User: What chemical problem does this site on the DUF6876 family protein from Weeksellaceae pose for a nanobody?

Model: It mixes exposed strand backbone with helices that carry greasy and charged side chains close together. A binder has to cover the nonpolar patches while giving any polar groups it buries a partner. All structures and changes in binding described here are computed, not measured.

User: Here is the target: MTIHLTTTLHHFLQCNHAFWIAEFILLMQSKPEVIAEPFQVWKFLRLPNSLFQIKLEDGNRNIIIIHHKHWEVPSIYECEIWFENNVLYLPHER

And the starting nanobody: QVQLVESGGGLVQAGGSLRLSCAASGFIFNILSEAWYRQAPGKEREWVAAIYKERGPIRYADSVKGRFTISRDNAKNTVYLQMNSLKPEDTAVYYCNVRRLDDSGNLSSYWGQGTQVTVSA

Predicted structure:
Amino acid sequence: MTIHLTTTLHHFLQCNHAFWIAEFILLMQSKPEVIAEPFQVWKFLRLPNSLFQIKLEDGNRNIIIIHHKHWEVPSIYECEIWFENNVLYLPHER
Amino acid sequence: QVQLVESGGGLVQAGGSLRLSCAASGFIFNILSEAWYRQAPGKEREWVAAIYKERGPIRYADSVKGRFTISRDNAKNTVYLQMNSLKPEDTAVYYCNVRRLDDSGNLSSYWGQGTQVTVSA
């Protein structure tokens, strides 16, 4: 499966050493409950002990998935990334 | 065009060891990460271990920390999973996964066919 990162998102992830976020979102598209959502709002929030809470919401603030992942070199405390039409981008690009 | 081939699976008694290999055929440029996943019968595929290009640490699932080691041999273009102190709950088909990001911003994921690991009590 292939998705596209906008130039703005690519630069943001590169500067923050955070491409693992895009990789996570790509792999989650294999889940039926994820790929069924045509507009995806991904919210990443750093918790204590190098744990990240990752939420997928639809555009109406309904929670589809909550996931937790350890990432010991955090460069980001939180971010929101949108996905539609196989394009991953930052909210302000819209 | 890109083929990943896993090998090294088999039957082993609990407490034993196996070394899995993932060899890539063809040219894989702009590798972002390499990982191992596993899937037991009737369960969803789960992440096991990964190496990230961005000097990010090597990562392991909690269930395998201290027992499994992921490594890469650049000369052979091969990723390994050394599995020690194996338990029956490690029984699964093990899959290699490679993710690449090209200069145009296209992020892609590639999977192997899998290798069976069976750990008997």
């Amino acid at each position: 499966m292939t998705i596209h990162l906008t130039t703005t998102l690519h630069h943001f992830l590169q500067c923050n050493h955070a491409f693992w976020i895009a990789e996570f979102i790509l792999l989650m598209q294999s889940k039926p409950e994820v790929i069924a959502e045509p507009f995806q709002v991904w919210k990443f929030l750093r918790l204590p002990n190098s744990l990240f809470q990752i939420k997928l919401e639809d555009g109406n603030r309904n929670i589809i998935i909550i996931h937790h992942k350890h990432w010991e070199v955090p460069s980001i405390y939180e971010c929101e990334i949108w996905f539609e039409n196989n394009v991953l981008y930052l909210p302000h690009e819209r | 065009q890109v083929q990943l081939v896993e090998s090294g699976g088999g039957l082993v008694q609990a407490g034993g060891s196996l070394r899995l290999s993932c060899a890539a055929s063809g040219f894989i440029f702009n590798i972002l990460s390499e990982a191992w996943y596993r899937q037991a019968p009737g369960k969803e595929r789960e992440w096991v271990a990964a190496i990230y290009k961005e000097r990010g640490p090597i990562r392991y699932a909690d269930s395998v920390k201290g027992r499994f080691t992921i490594s890469r041999d650049n000369a052979k273009n091969t990723v390994y999973l050394q599995m020690n102190s194996l338990k029956p709950e490690d029984t699964a088909v093990y899959y290699c996964n490679v993710r690449r990001l090209d200069d145009s911003g296209n992020l892609s994921s590639y999977w192997g066919q899998g290798t069976q690991v069976t750990v008997s009590a």

How do they meet?

Model: Numbering the nanobody sequentially, its CDR3 residues G105, L107 and S109 pair backbone to backbone with target L5, I3 and M1. CDR1 meets target F19 and E23, and CDR2 reaches toward target H17 and W71. Every edit is to the nanobody, and each variant is compared with the template, the best design so far.

User: What happens with E to P at position 54 and S to L at position 104?

Model: The variant ranks far worse. In CDR2, E54 lies against target H17 and F19 and hydrogen-bonds to the F19 backbone, whereas proline keeps no lasting contact. L104 in CDR3 gains a backbone hydrogen bond to target H4. Losing the glutamate is a plausible cause, but the edits are not separated.

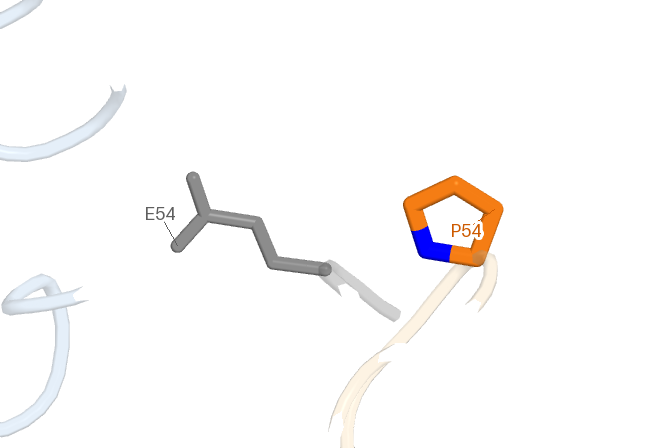
E to P at position 54, with the old binder overlaid on the new pose; close-ups show old side chains gray, new ones orange and target residues, where near enough, blue. Throughout, dashed lines are the polar contacts of just the one model drawn; the discussion ignores those that don't recur across predictions.

User: And S to R at position 33 with R to F at position 59?

Model: Predicted binding is far weaker, with no reliable pose. In the template, S33 in CDR1 hydrogen-bonds to target E23, while R59 in CDR2 rests on target W71 and forms a salt bridge with E72. Arginine may crowd the small serine's space, and phenylalanine cannot make that bridge.

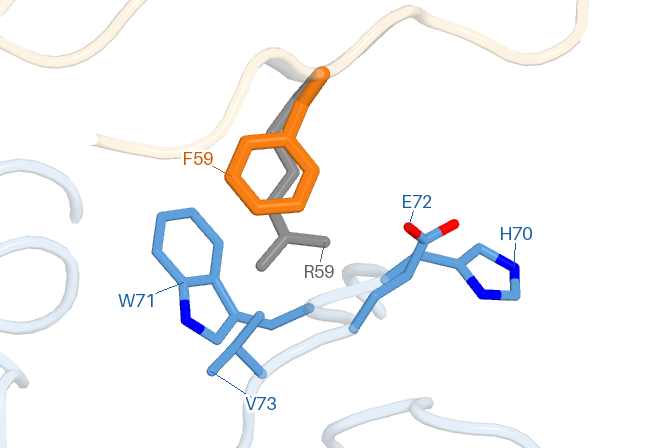
R to F at position 59, overlaid on the earlier pose near target W71 and E72.

User: What about E to F at position 54 and S to F at position 108?

Model: This ranks far worse, and its placement is uncertain. Phenylalanine side chains can replace neither the hydrogen bond from E54 to target F19 nor that from S108, in CDR3, to target T2.

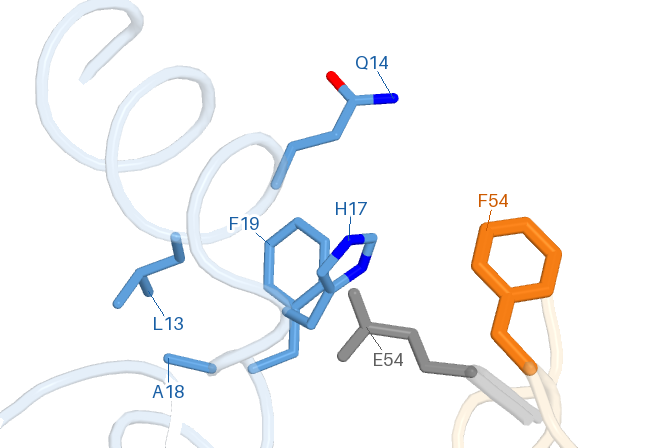
E to F at position 54, overlaid on the earlier pose near target H17 and F19.

User: R to I at position 59, together with N to L at position 106?

Model: Predicted affinity is much lower, again without a trustworthy pose. The edits remove R59's salt bridge to target E72 and the CDR3 amide that hydrogen-bonds to target H4. Either loss could matter.

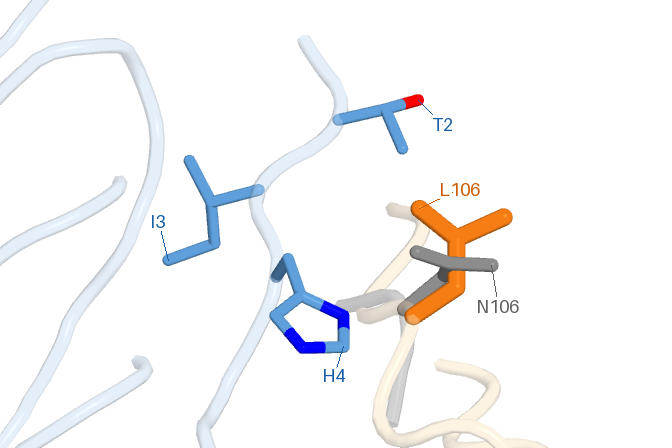
N to L at position 106, beside target T2, I3 and H4.

User: How does R to Y at position 99 fare?

Model: It ranks better and becomes the template. R99, in CDR3, forms a salt bridge with target E23 and touches L27. Tyrosine instead hydrogen-bonds to the E23 backbone and lies against E23 and L26, while nanobody W111 picks up target L27. A ring with a polar tip seems to suit this partly greasy helix face.

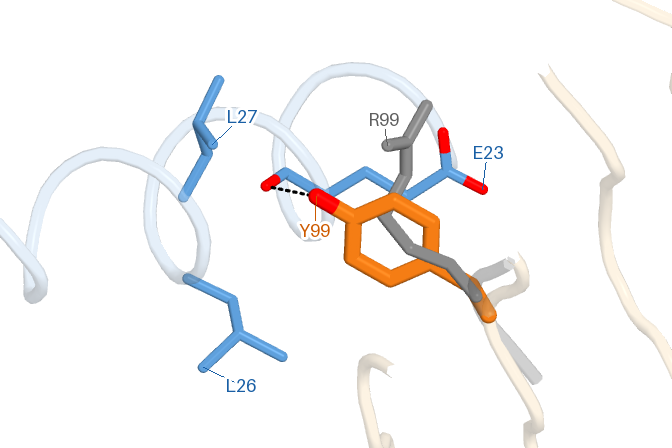
R to Y at position 99, beside target E23, L26 and L27.

User: What does L to I at position 32 do?

Model: Predicted binding is about the same, so leucine stays. This CDR1 residue keeps target F19 but loses E23, as does nanobody Y52. Those contacts with E23 appear dispensable.

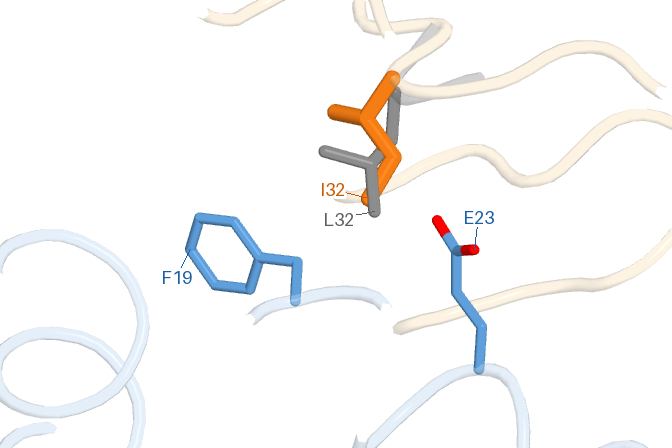
L to I at position 32, beside target F19 and E23.

User: And S to E at position 108 plus S to N at position 109?

Model: The variant is expected to be a weaker binder. E108 touches target T2 but lacks serine's hydrogen bond, while N109 keeps the contacts with target M1 and L26. The lost bond may contribute, as may placing an amide beside leucine.

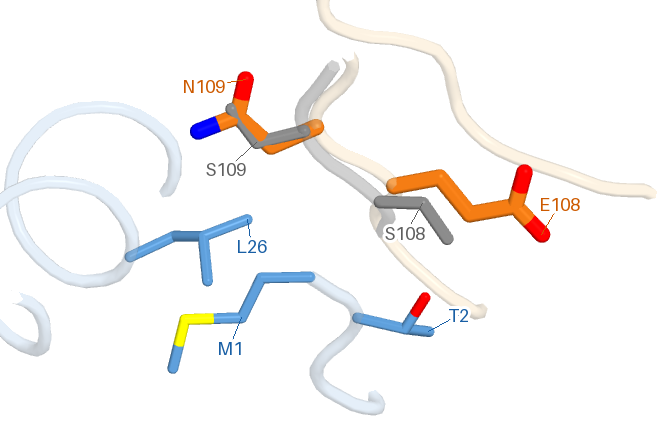
S to E at position 108 and S to N at position 109, beside target M1, T2 and L26.

User: Y to N at position 99, with L to V at position 107?

Model: Predicted affinity is lower. N99 hydrogen-bonds to target E23 but falls short of L26. V107 keeps its backbone pairing, yet trades packing on target I3, A22 and L26 for L5. Shortening both side chains probably leaves this nonpolar patch poorly covered.

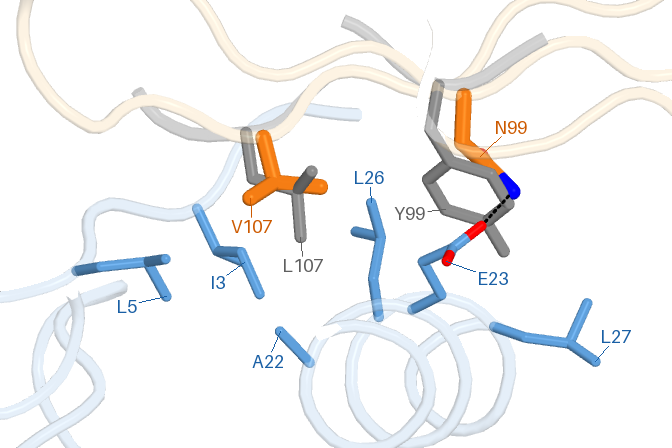
Y to N at position 99 and L to V at position 107, beside target I3, A22, E23 and L26.

User: What about Y to D at position 99?

Model: It ranks worse. Aspartate loses the hydrogen bond to the target backbone and the contact with L26, and it brings a negative charge close to target E23, where repulsion is likely.

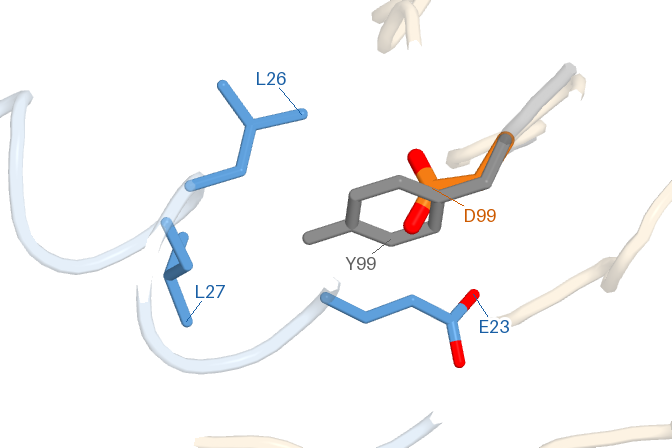
Y to D at position 99, beside target E23, L26 and L27.

User: L to P at position 32 and L to I at position 107?

Model: Predicted binding is far weaker, and no dependable pose emerges. Proline might distort CDR1 beside target F19, and isoleucine, branching nearer the backbone, might fit poorly among target I3, A22 and L26. Their effects cannot be told apart.

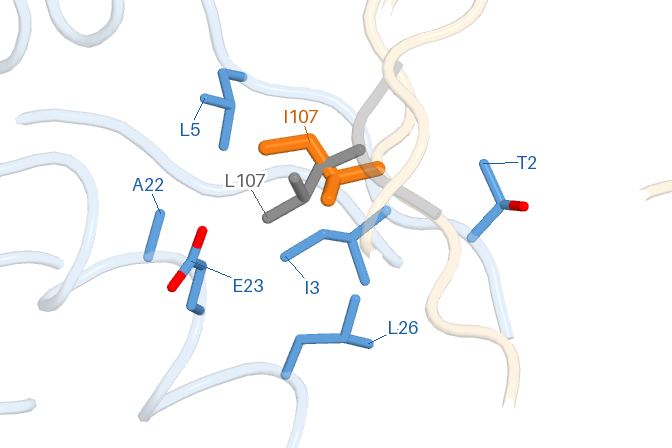
L to I at position 107, overlaid on the earlier pose near target I3, A22 and L26.

User: And K to R at position 53 with P to I at position 57?

Model: Predicted affinity is higher, and both edits enter the template. Neither CDR2 position touches the target consistently before or after, so the contacts do not explain the gain. A change in loop shape or flexibility is one possibility.

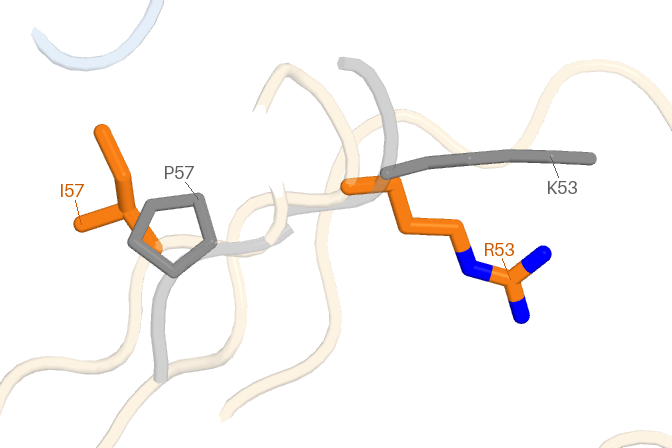
K to R at position 53 and P to I at position 57, with no target residue close enough to draw.

User: What comes of R to G at position 55 and G to L at position 105?

Model: The ranking is essentially unchanged, and the template stays. In CDR2, glycine gives up R55's hydrogen bond and packing with target H17. L105 keeps its backbone pairing and adds contact with target L5, T7 and H10, though nanobody L101 loses H10. The edits may cancel, or each may matter little.

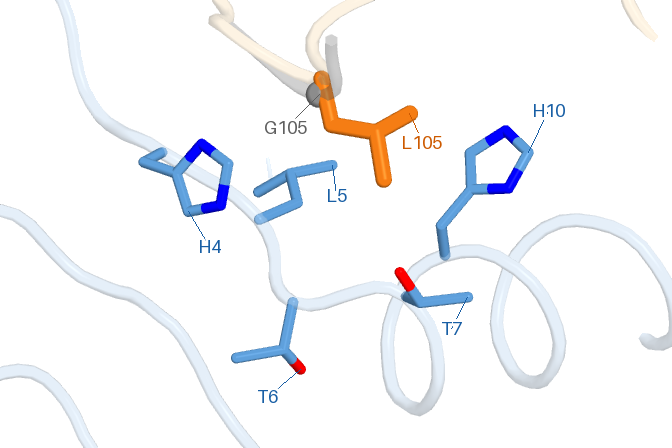
G to L at position 105, beside target L5, T7 and H10.

User: And Y to N at position 99 alone?

Model: That is expected to be a weaker binder. Asparagine still touches target E23 but loses the backbone hydrogen bond and L26. As it is neutral, charge repulsion cannot account for every decline here; short reach fits both asparagine and aspartate.

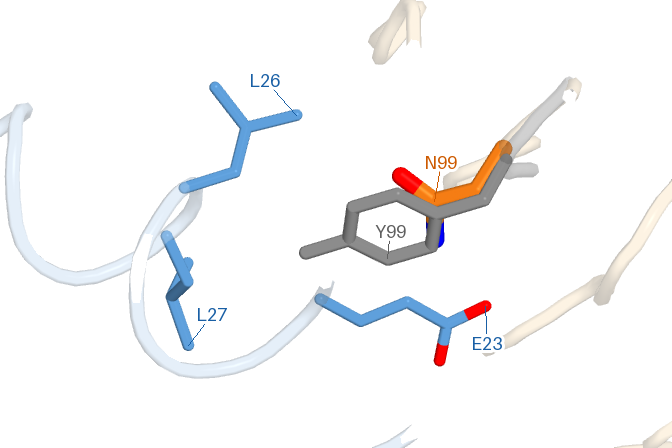
Y to N at position 99, beside target E23, L26 and L27.

User: What about G to L at position 105 with S to M at position 109?

Model: Predicted binding is stronger, and both edits are carried forward. L105 again covers target L5, T7 and H10. M109 keeps serine's contacts with target M1 and L26 and extends to L27, a natural partner for a long nonpolar side chain.

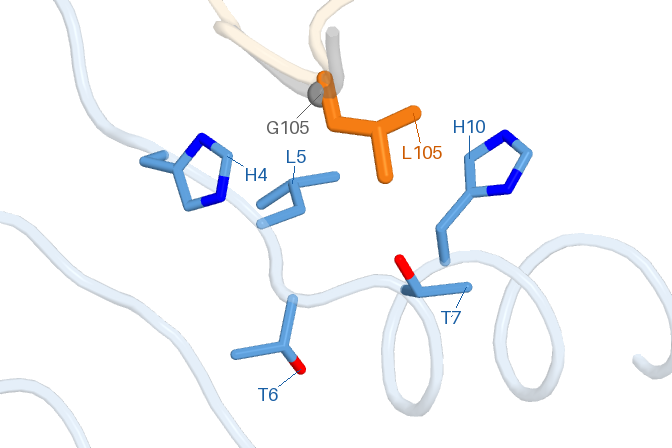
G to L at position 105, beside target L5, T7 and H10.

User: What does L to G at position 105 do now?

Model: It ranks about the same, so leucine remains. The side-chain packing disappears, but the backbone bond to target L5 persists and nanobody L101 regains target H10. This points to M109 as the main source of the previous gain.

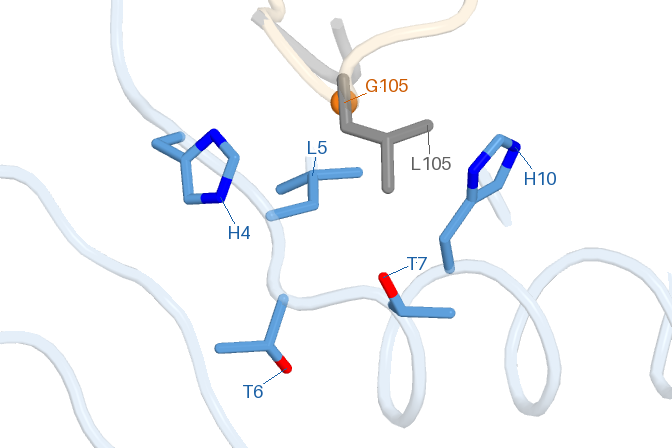
L to G at position 105, beside target L5, T7 and H10.

User: And R to T at position 55?

Model: Predicted affinity is much the same, and arginine stays. Both residues rest against target H17, so neither length nor positive charge seems necessary.

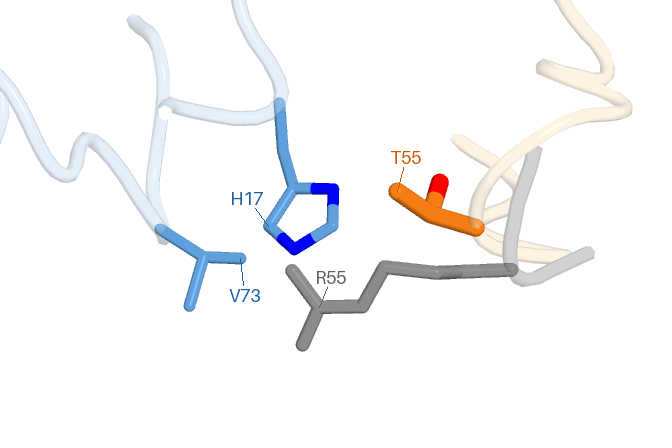
R to T at position 55, beside target H17 and V73.

User: How about L to M at position 105?

Model: Predicted binding shows no real change, and the template is kept. Methionine preserves the backbone bond and the packing on target L5, T7 and H10, consistent with a tolerant position.

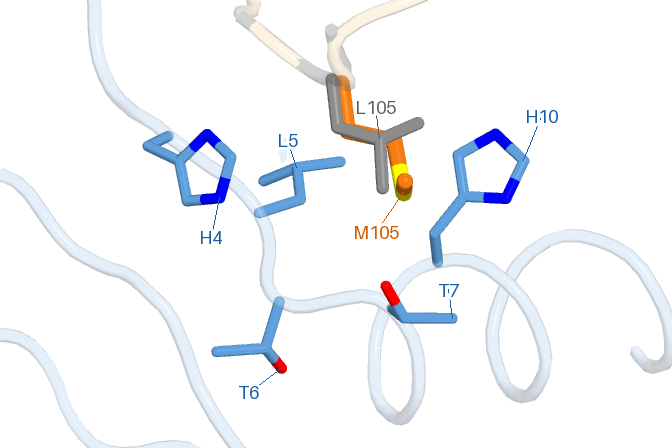
L to M at position 105, beside target L5, T7 and H10.

User: Which design is best overall?

Model: The one carrying R53, I57, Y99, L105 and M109 ranks far better than the start. In its confidently predicted interface, I57 also reaches target V73.

Its sequence is: QVQLVESGGGLVQAGGSLRLSCAASGFIFNILSEAWYRQAPGKEREWVAAIYRERGIIRYADSVKGRFTISRDNAKNTVYLQMNSLKPEDTAVYYCNVYRLDDSLNLSMYWGQGTQVTVSA

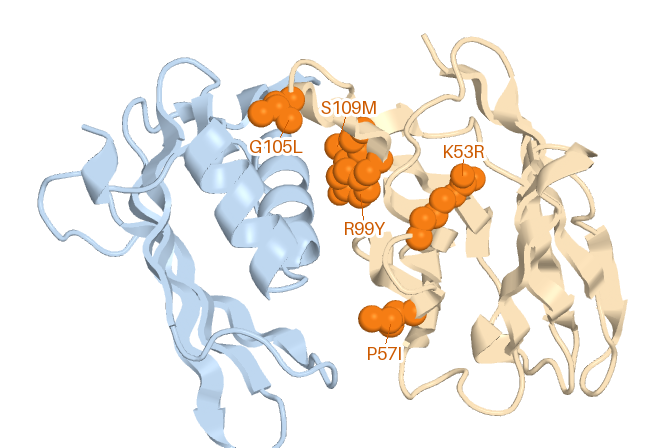
The final complex, with the target pale blue, the nanobody pale orange and side chains changed from the start as orange spheres.

User: So what does this target want from a binder?

Model: The predictions favor a CDR3 that pairs its backbone with target M1, I3 and L5 while covering the helix around target L26 and L27. That means tyrosine at nanobody position 99, a long nonpolar residue such as methionine at 109, and probably leucine at 107. Short polar or acidic residues at 99 are disfavored. Positions 55 and 105 are tolerant, and 32 accepts leucine or isoleucine against target F19.

The predictions also favor R53 with I57, for unclear reasons, and keeping the polar residues S33, E54, R59, N106 and S108. Replacing these five, or putting proline at 32, is best avoided, although that evidence comes only from paired edits.